The binder covers one face of a β-sheet, along with a neighboring loop, on the small ribosomal subunit protein bS6 from Candidatus Roizmanbacteria. This surface mixes nonpolar and aromatic side chains with charged ones.

Target sequence: MNIYELVFITKDGDIALLKNTEKIISSFEGKVTSQEDLGMKQFAYKIKGLTQGSYHVWKIQLMQNKIKELKNKFNLEEQIIRYLLLKNED

The starting design is an 88-residue minibinder: MTKLERLQARERRLRRKVATTITFIGLSETRLAKNQALKAHEDELAKAEAQSVKAMIALDQVYIPFLKGRLPRAKVQLKETIAQVAAS

The binder's second helix lies across the sheet and supplies most of the contacts, while its first helix adds a few more. All structures here are computed, and so is every verdict on whether a mutation strengthens binding, weakens it or leaves it alone. Each mutant is made from, and compared with, the running best, which at first is the starting design.

The first mutation is Phe66Tyr, on the second helix, where the phenylalanine rests against the target's Glu36, Leu38 and Val57. It is predicted to be neutral. Tyrosine keeps that packing and adds a hydrogen bond to Glu36, while the binder's Arg16 loses its salt bridge to the target's Asp90. An extra hydrogen bond need not pay, since both partners must give up water to form it. Phenylalanine stays.

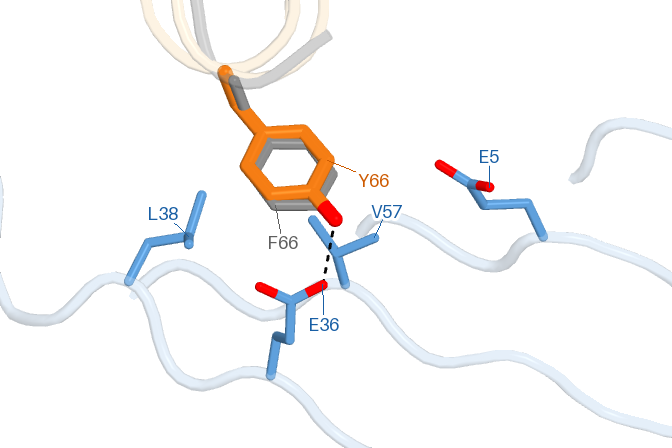
Phe66Tyr beside Glu5, Glu36, Leu38 and Val57, with the old side chain in gray, the new one in orange and target residues in blue. Throughout, dashed lines are the polar contacts of just the one model drawn; the text follows the consensus of the predictions, so the two can differ.

Gln61Lys changes a second-helix residue that only grazes the target's Ala44. Predicted binding is essentially unchanged. The lysine finds no steady partner, so its charge probably faces solvent, and it is not kept.

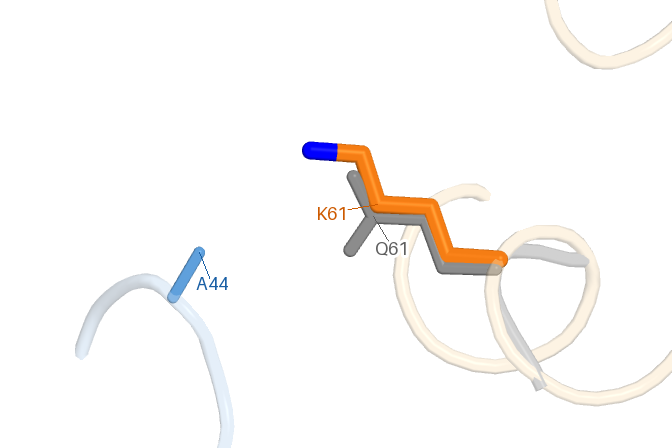
Gln61Lys near the target's Ala44.

Leu59, in the same helix, nestles among the target's Val7, Arg82, Tyr83 and Leu84. Leu59Met is predicted to be neutral. Methionine is similarly hydrophobic and close in size, but the mutant's pose is too uncertain to say whether it fills the same space. Leucine remains.

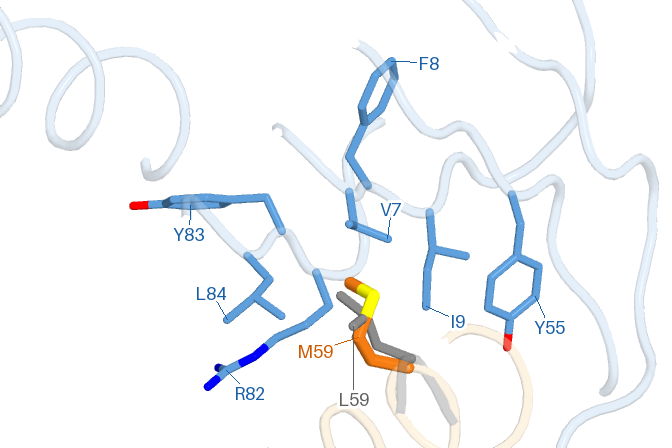
Leu59Met among the target's Val7, Ile9, Tyr55, Arg82, Tyr83 and Leu84.

Gln61Glu puts a negative charge in place of the glutamine that brushes the target's Ala44. The prediction is again neutral, and glutamate makes no lasting contact. Tolerance of either charge suggests that this position contributes little, and the starting design is still the running best.

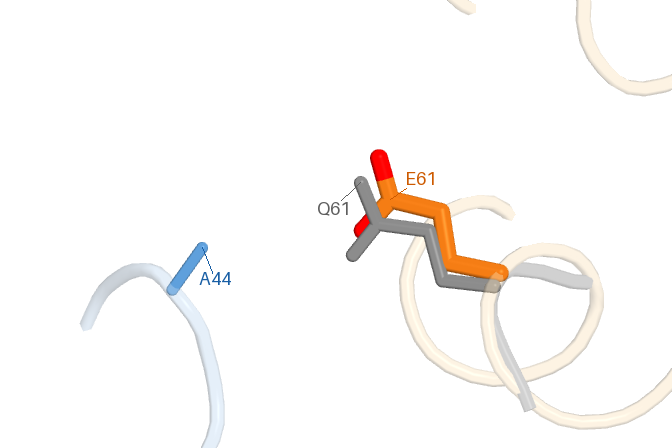
Gln61Glu near the target's Ala44.

On the first helix, Arg31Ile replaces an arginine that lies against the target's Leu84. This mutation is predicted to improve binding. Isoleucine itself hardly reaches Leu84, so closer packing is not the explanation. Elsewhere, the binder's Phe24 gains contact with the target's Lys87 and its Ser52 forms a backbone hydrogen bond with the target's Arg82, while contacts with Asp90 and Tyr45 are trimmed. Removing a charge from beside a nonpolar patch may be what helps. The mutant becomes the running best.

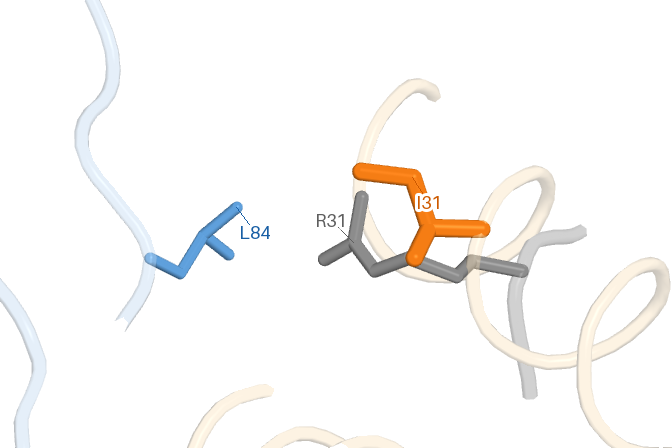
Arg31Ile beside the target's Leu84.

Lys39, also on the first helix, leans on Tyr45 in the target's loop. Lys39Leu is predicted to improve binding by a large margin. Leucine packs on the same tyrosine, so the partner is unchanged but the chemistry differs. A likely reason is that a hydrophobic side chain can cover the ring without bringing a charge out of water. Leu39 joins Ile31 in the running best.

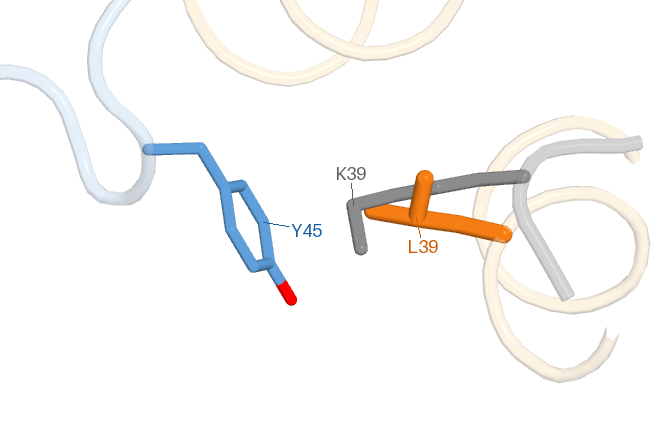
Lys39Leu against the target's Tyr45.

Phe24Leu shrinks a first-helix side chain that touches the target's Leu86. The exchange is predicted to be neutral. Leucine still reaches Leu86, which suggests that this contact needs a nonpolar surface more than an aromatic ring. Phe24 is retained.

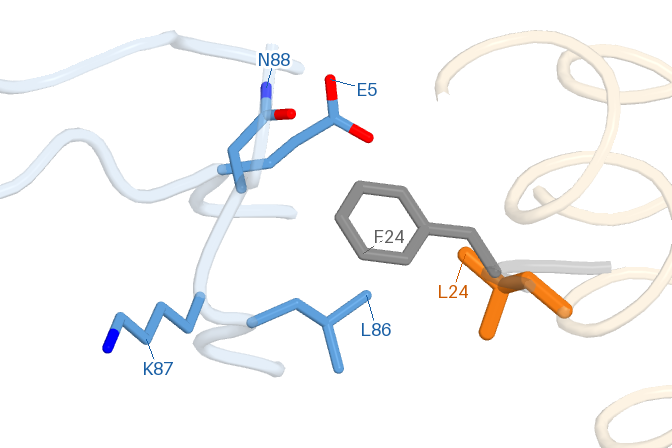
Phe24Leu with the target's Glu5, Leu86, Lys87 and Asn88.

Lys54 extends from the second helix to pack on the target's Tyr45. Lys54Gln is predicted to be strongly deleterious and is discarded. Glutamine still touches the tyrosine, but the binder's Leu39 no longer does, and its Gln51 loses a hydrogen bond to the backbone of the target's Lys48. Perhaps the shorter side chain, with its polar amide, offers less nonpolar surface for holding this loop.

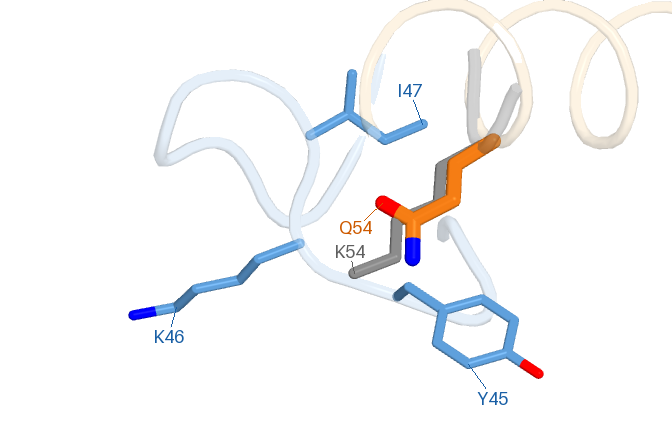
Lys54Gln beside the target's Tyr45, Lys46 and Ile47.

Lys54Trp swaps the same lysine, with its contact to the target's Tyr45, for a large aromatic residue. Here the predicted effect is neutral. Tryptophan packs on Tyr45, and Leu39 again loses touch with it, so that loss alone cannot explain the glutamine result. A broad ring may stand in for lysine's hydrocarbon stem. The running best keeps Lys54.

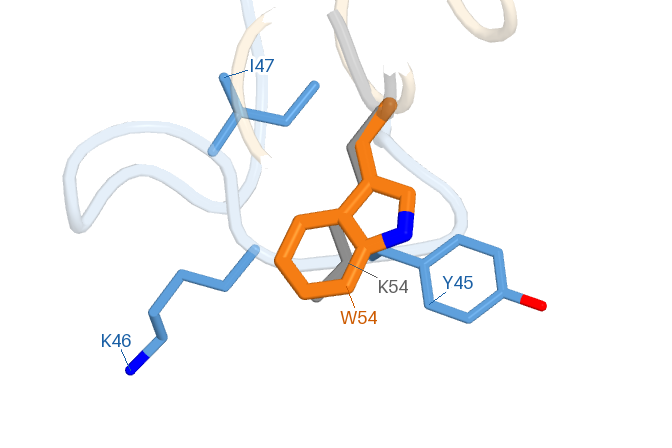
Lys54Trp beside the target's Tyr45, Lys46 and Ile47.

Tyr63, on the second helix, hydrogen-bonds to the target's Glu5 and packs against Glu5, Val7, Val57, Leu84 and Leu86. Tyr63Met is predicted to impair binding severely. Methionine retains only the Val7 contact, having neither a hydroxyl nor a flat ring to span the sheet. Both losses probably matter, though this mutant cannot separate them. Tyrosine stays.

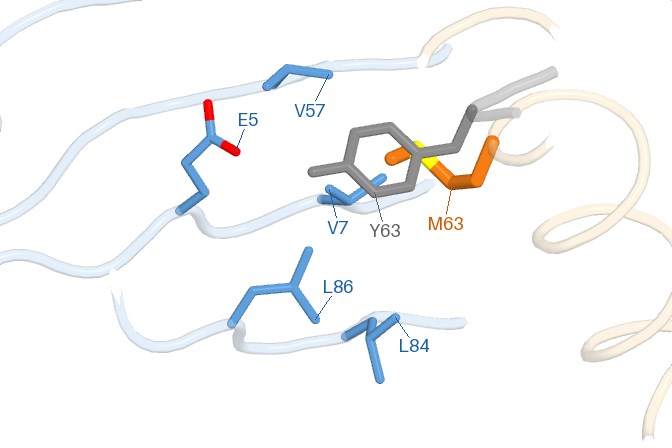
Tyr63Met among the target's Glu5, Val7, Val57, Leu84 and Leu86.

Phe66Met removes the ring that sits on the target's Glu36, Leu38 and Val57. Binding is predicted to hold steady. Methionine gives up Glu36 but keeps Leu38 and Val57, as tyrosine did, so covering this hydrophobic pair appears to be the position's main job. The mutation is not carried forward.

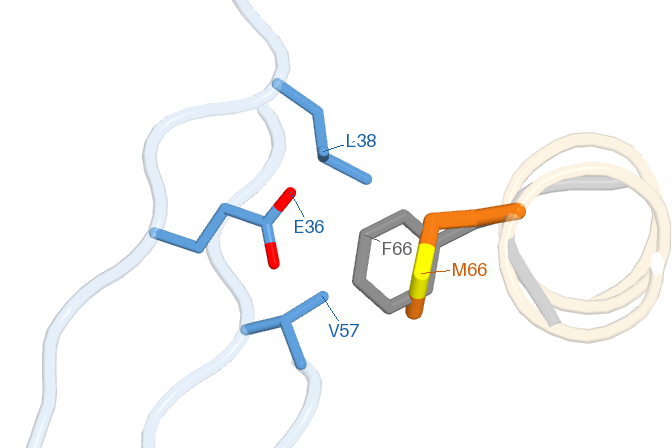
Phe66Met with the target's Glu36, Leu38 and Val57.

Val62Ile adds a carbon to a second-helix residue that packs against the target's Lys41 and Tyr55. It is predicted to be neutral. Isoleucine meets the same partners, suggesting that there is room for a little more bulk but no reward for it. Valine remains.

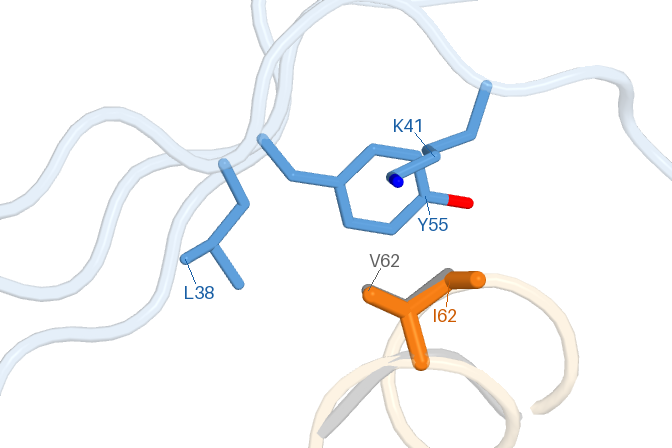
Val62Ile with the target's Leu38, Lys41 and Tyr55.

With Lys54Phe, a phenyl ring replaces the lysine lying on the target's Tyr45. The mutation is predicted to be neutral and is not adopted. Phenylalanine keeps the contact, and the rest of the interface is undisturbed. Positive charge thus seems dispensable here: what lysine, tryptophan and phenylalanine share, and glutamine has less of, is nonpolar surface.

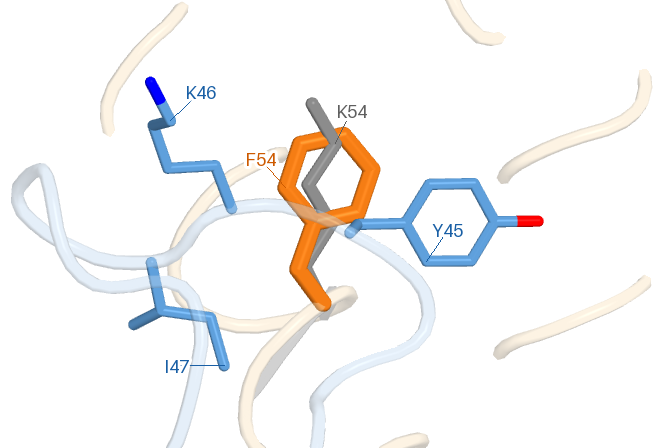
Lys54Phe beside the target's Tyr45, Lys46 and Ile47.

Further along the second helix, Arg70 forms a salt bridge with the target's Glu5. Arg70Leu is predicted to be highly deleterious, so arginine stays. The mutant cannot be placed on the target with confidence, and its contacts are unknown. Leucine cannot form a salt bridge, however, and plausibly leaves this acidic part of the sheet without a countercharge.

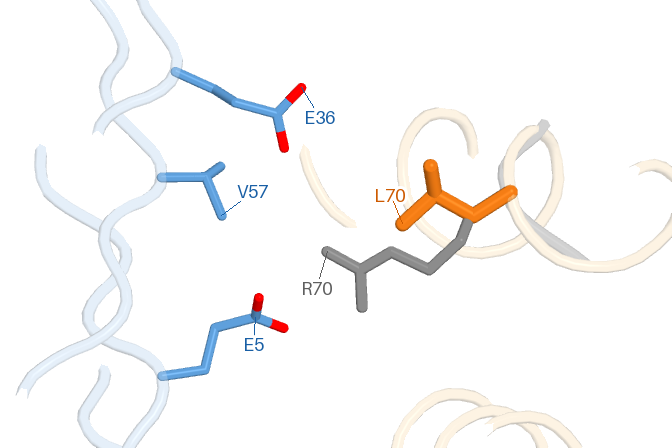
Arg70Leu, laid onto the earlier design's pose, near the target's Glu5, Glu36 and Val57.

Leu67Ala cuts back a second-helix side chain that only skims the target's Glu5. No real change in binding is predicted. Alanine makes no steady contact, and a few contacts shift elsewhere, including a new hydrogen bond from the binder's Thr20 to the target's Asn88. The leucine apparently adds little to the interface, but it remains in the running best.

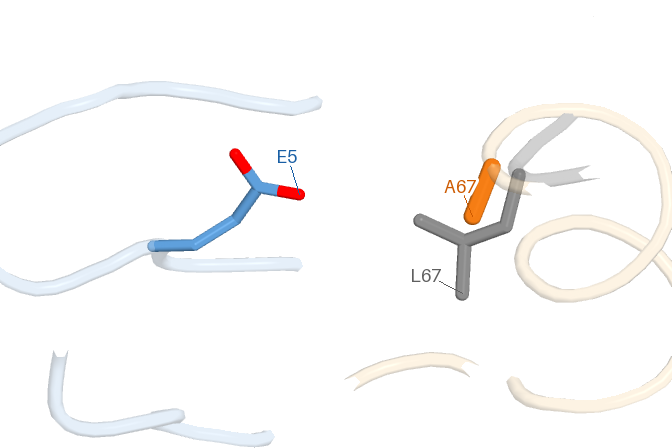
Leu67Ala near the target's Glu5.

Arg70Lys exchanges the arginine paired with the target's Glu5 for another basic residue. This is predicted to be neutral. Lysine forms its salt bridge with the target's Glu36 instead. Set beside the leucine mutant, this suggests that the positive charge matters more than which glutamate receives it. Arg70 is kept.

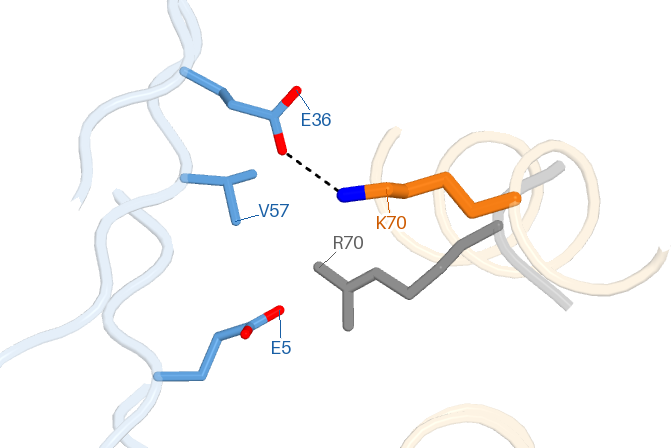
Arg70Lys with the target's Glu5, Glu36 and Val57.

Leu39Tyr places an aromatic ring where leucine packs on the target's Tyr45. The prediction is neutral, and leucine stays. Tyrosine preserves the contact, while the binder's Gln51 gains packing on the target's Lys48 and its Lys54 a hydrogen bond to the backbone of Lys46. Leucine and tyrosine may work equally well because both present an uncharged, largely nonpolar face, unlike the original lysine.

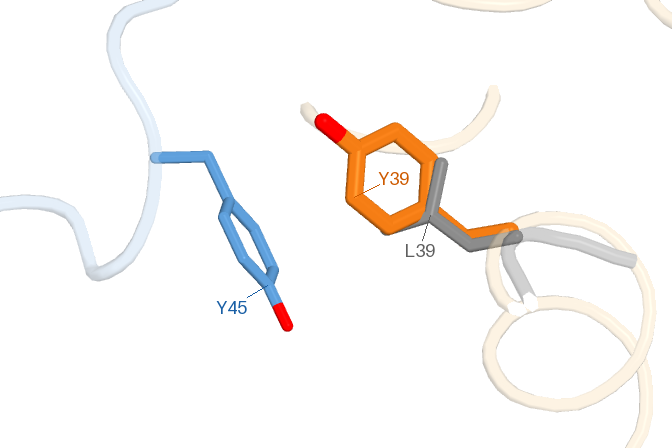
Leu39Tyr against the target's Tyr45.

Thr20, on the first helix, lightly touches the target's Asn88. Thr20Val, which trades a hydroxyl for a methyl group, is predicted to be neutral and is set aside. Valine only brushes Asn88 and Glu89, probably too faintly for its polarity to matter.

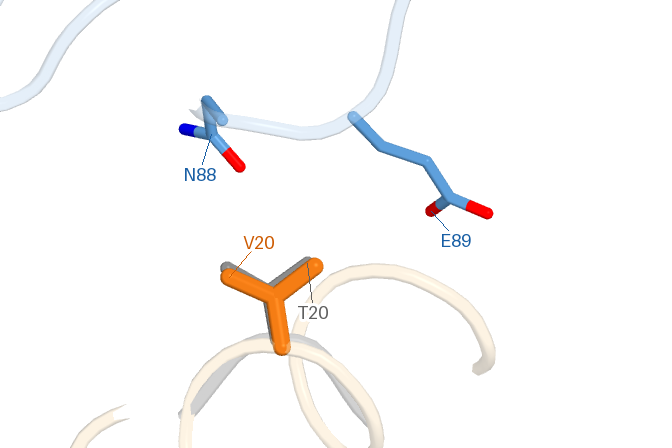
Thr20Val near the target's Asn88 and Glu89.

Val62Lys introduces a long, charged side chain where valine sits against the target's Lys41 and Tyr55. It is predicted to impair binding sharply and is rejected. No reliable pose emerges, so the cause is uncertain. Since isoleucine is tolerated, the trouble may be lysine's length, or a positive charge confined next to Lys41.

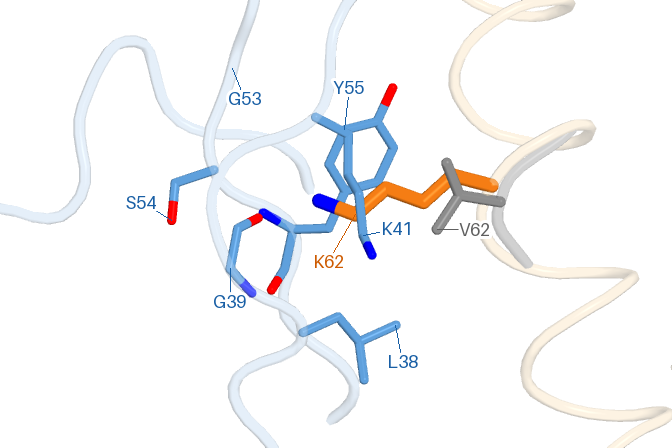
Val62Lys, laid onto the earlier design's pose, near the target's Leu38, Lys41 and Tyr55.

The best design overall carries Arg31Ile and Lys39Leu. It is predicted to bind far better than the starting design, and its interface is modelled with confidence.

Final sequence: MTKLERLQARERRLRRKVATTITFIGLSETILAKNQALLAHEDELAKAEAQSVKAMIALDQVYIPFLKGRLPRAKVQLKETIAQVAAS

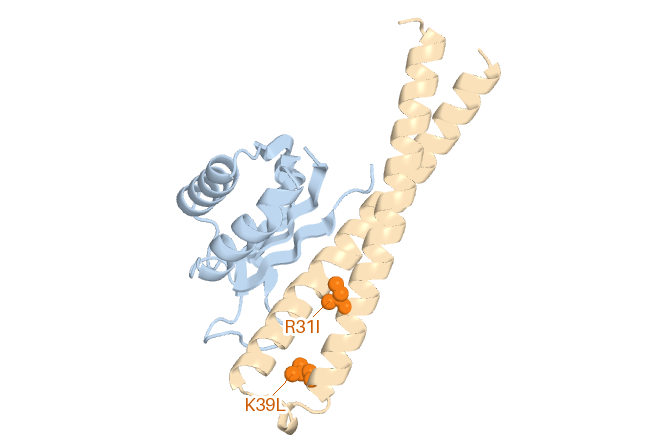
The whole final complex, with the target in pale blue, the binder in pale orange and the side chains that differ from the start as orange spheres.

On the target's sheet, the predictions favor a tyrosine at binder position 63, where it can cover Val7, Val57, Leu84 and Leu86 while hydrogen-bonding to Glu5. Around it they favor mostly nonpolar side chains: leucine or, less certainly, methionine at 59; valine or isoleucine at 62; and phenylalanine, tyrosine or methionine at 66. Position 70 calls for arginine or lysine to pair with the target's Glu5 or Glu36.

At the target's loop, the predictions favor covering Tyr45 with nonpolar surface, from leucine or tyrosine at binder position 39 and from lysine's stem or an aromatic ring at 54. Near the target's Leu84, isoleucine is preferred to arginine at 31, and either phenylalanine or leucine at 24 serves for the target's Leu86. Binder positions 20, 61 and 67 seem indifferent to the changes tried. The choices the predictions argue against are lysine at 39 or 62, glutamine at 54, methionine at 63 and leucine at 70.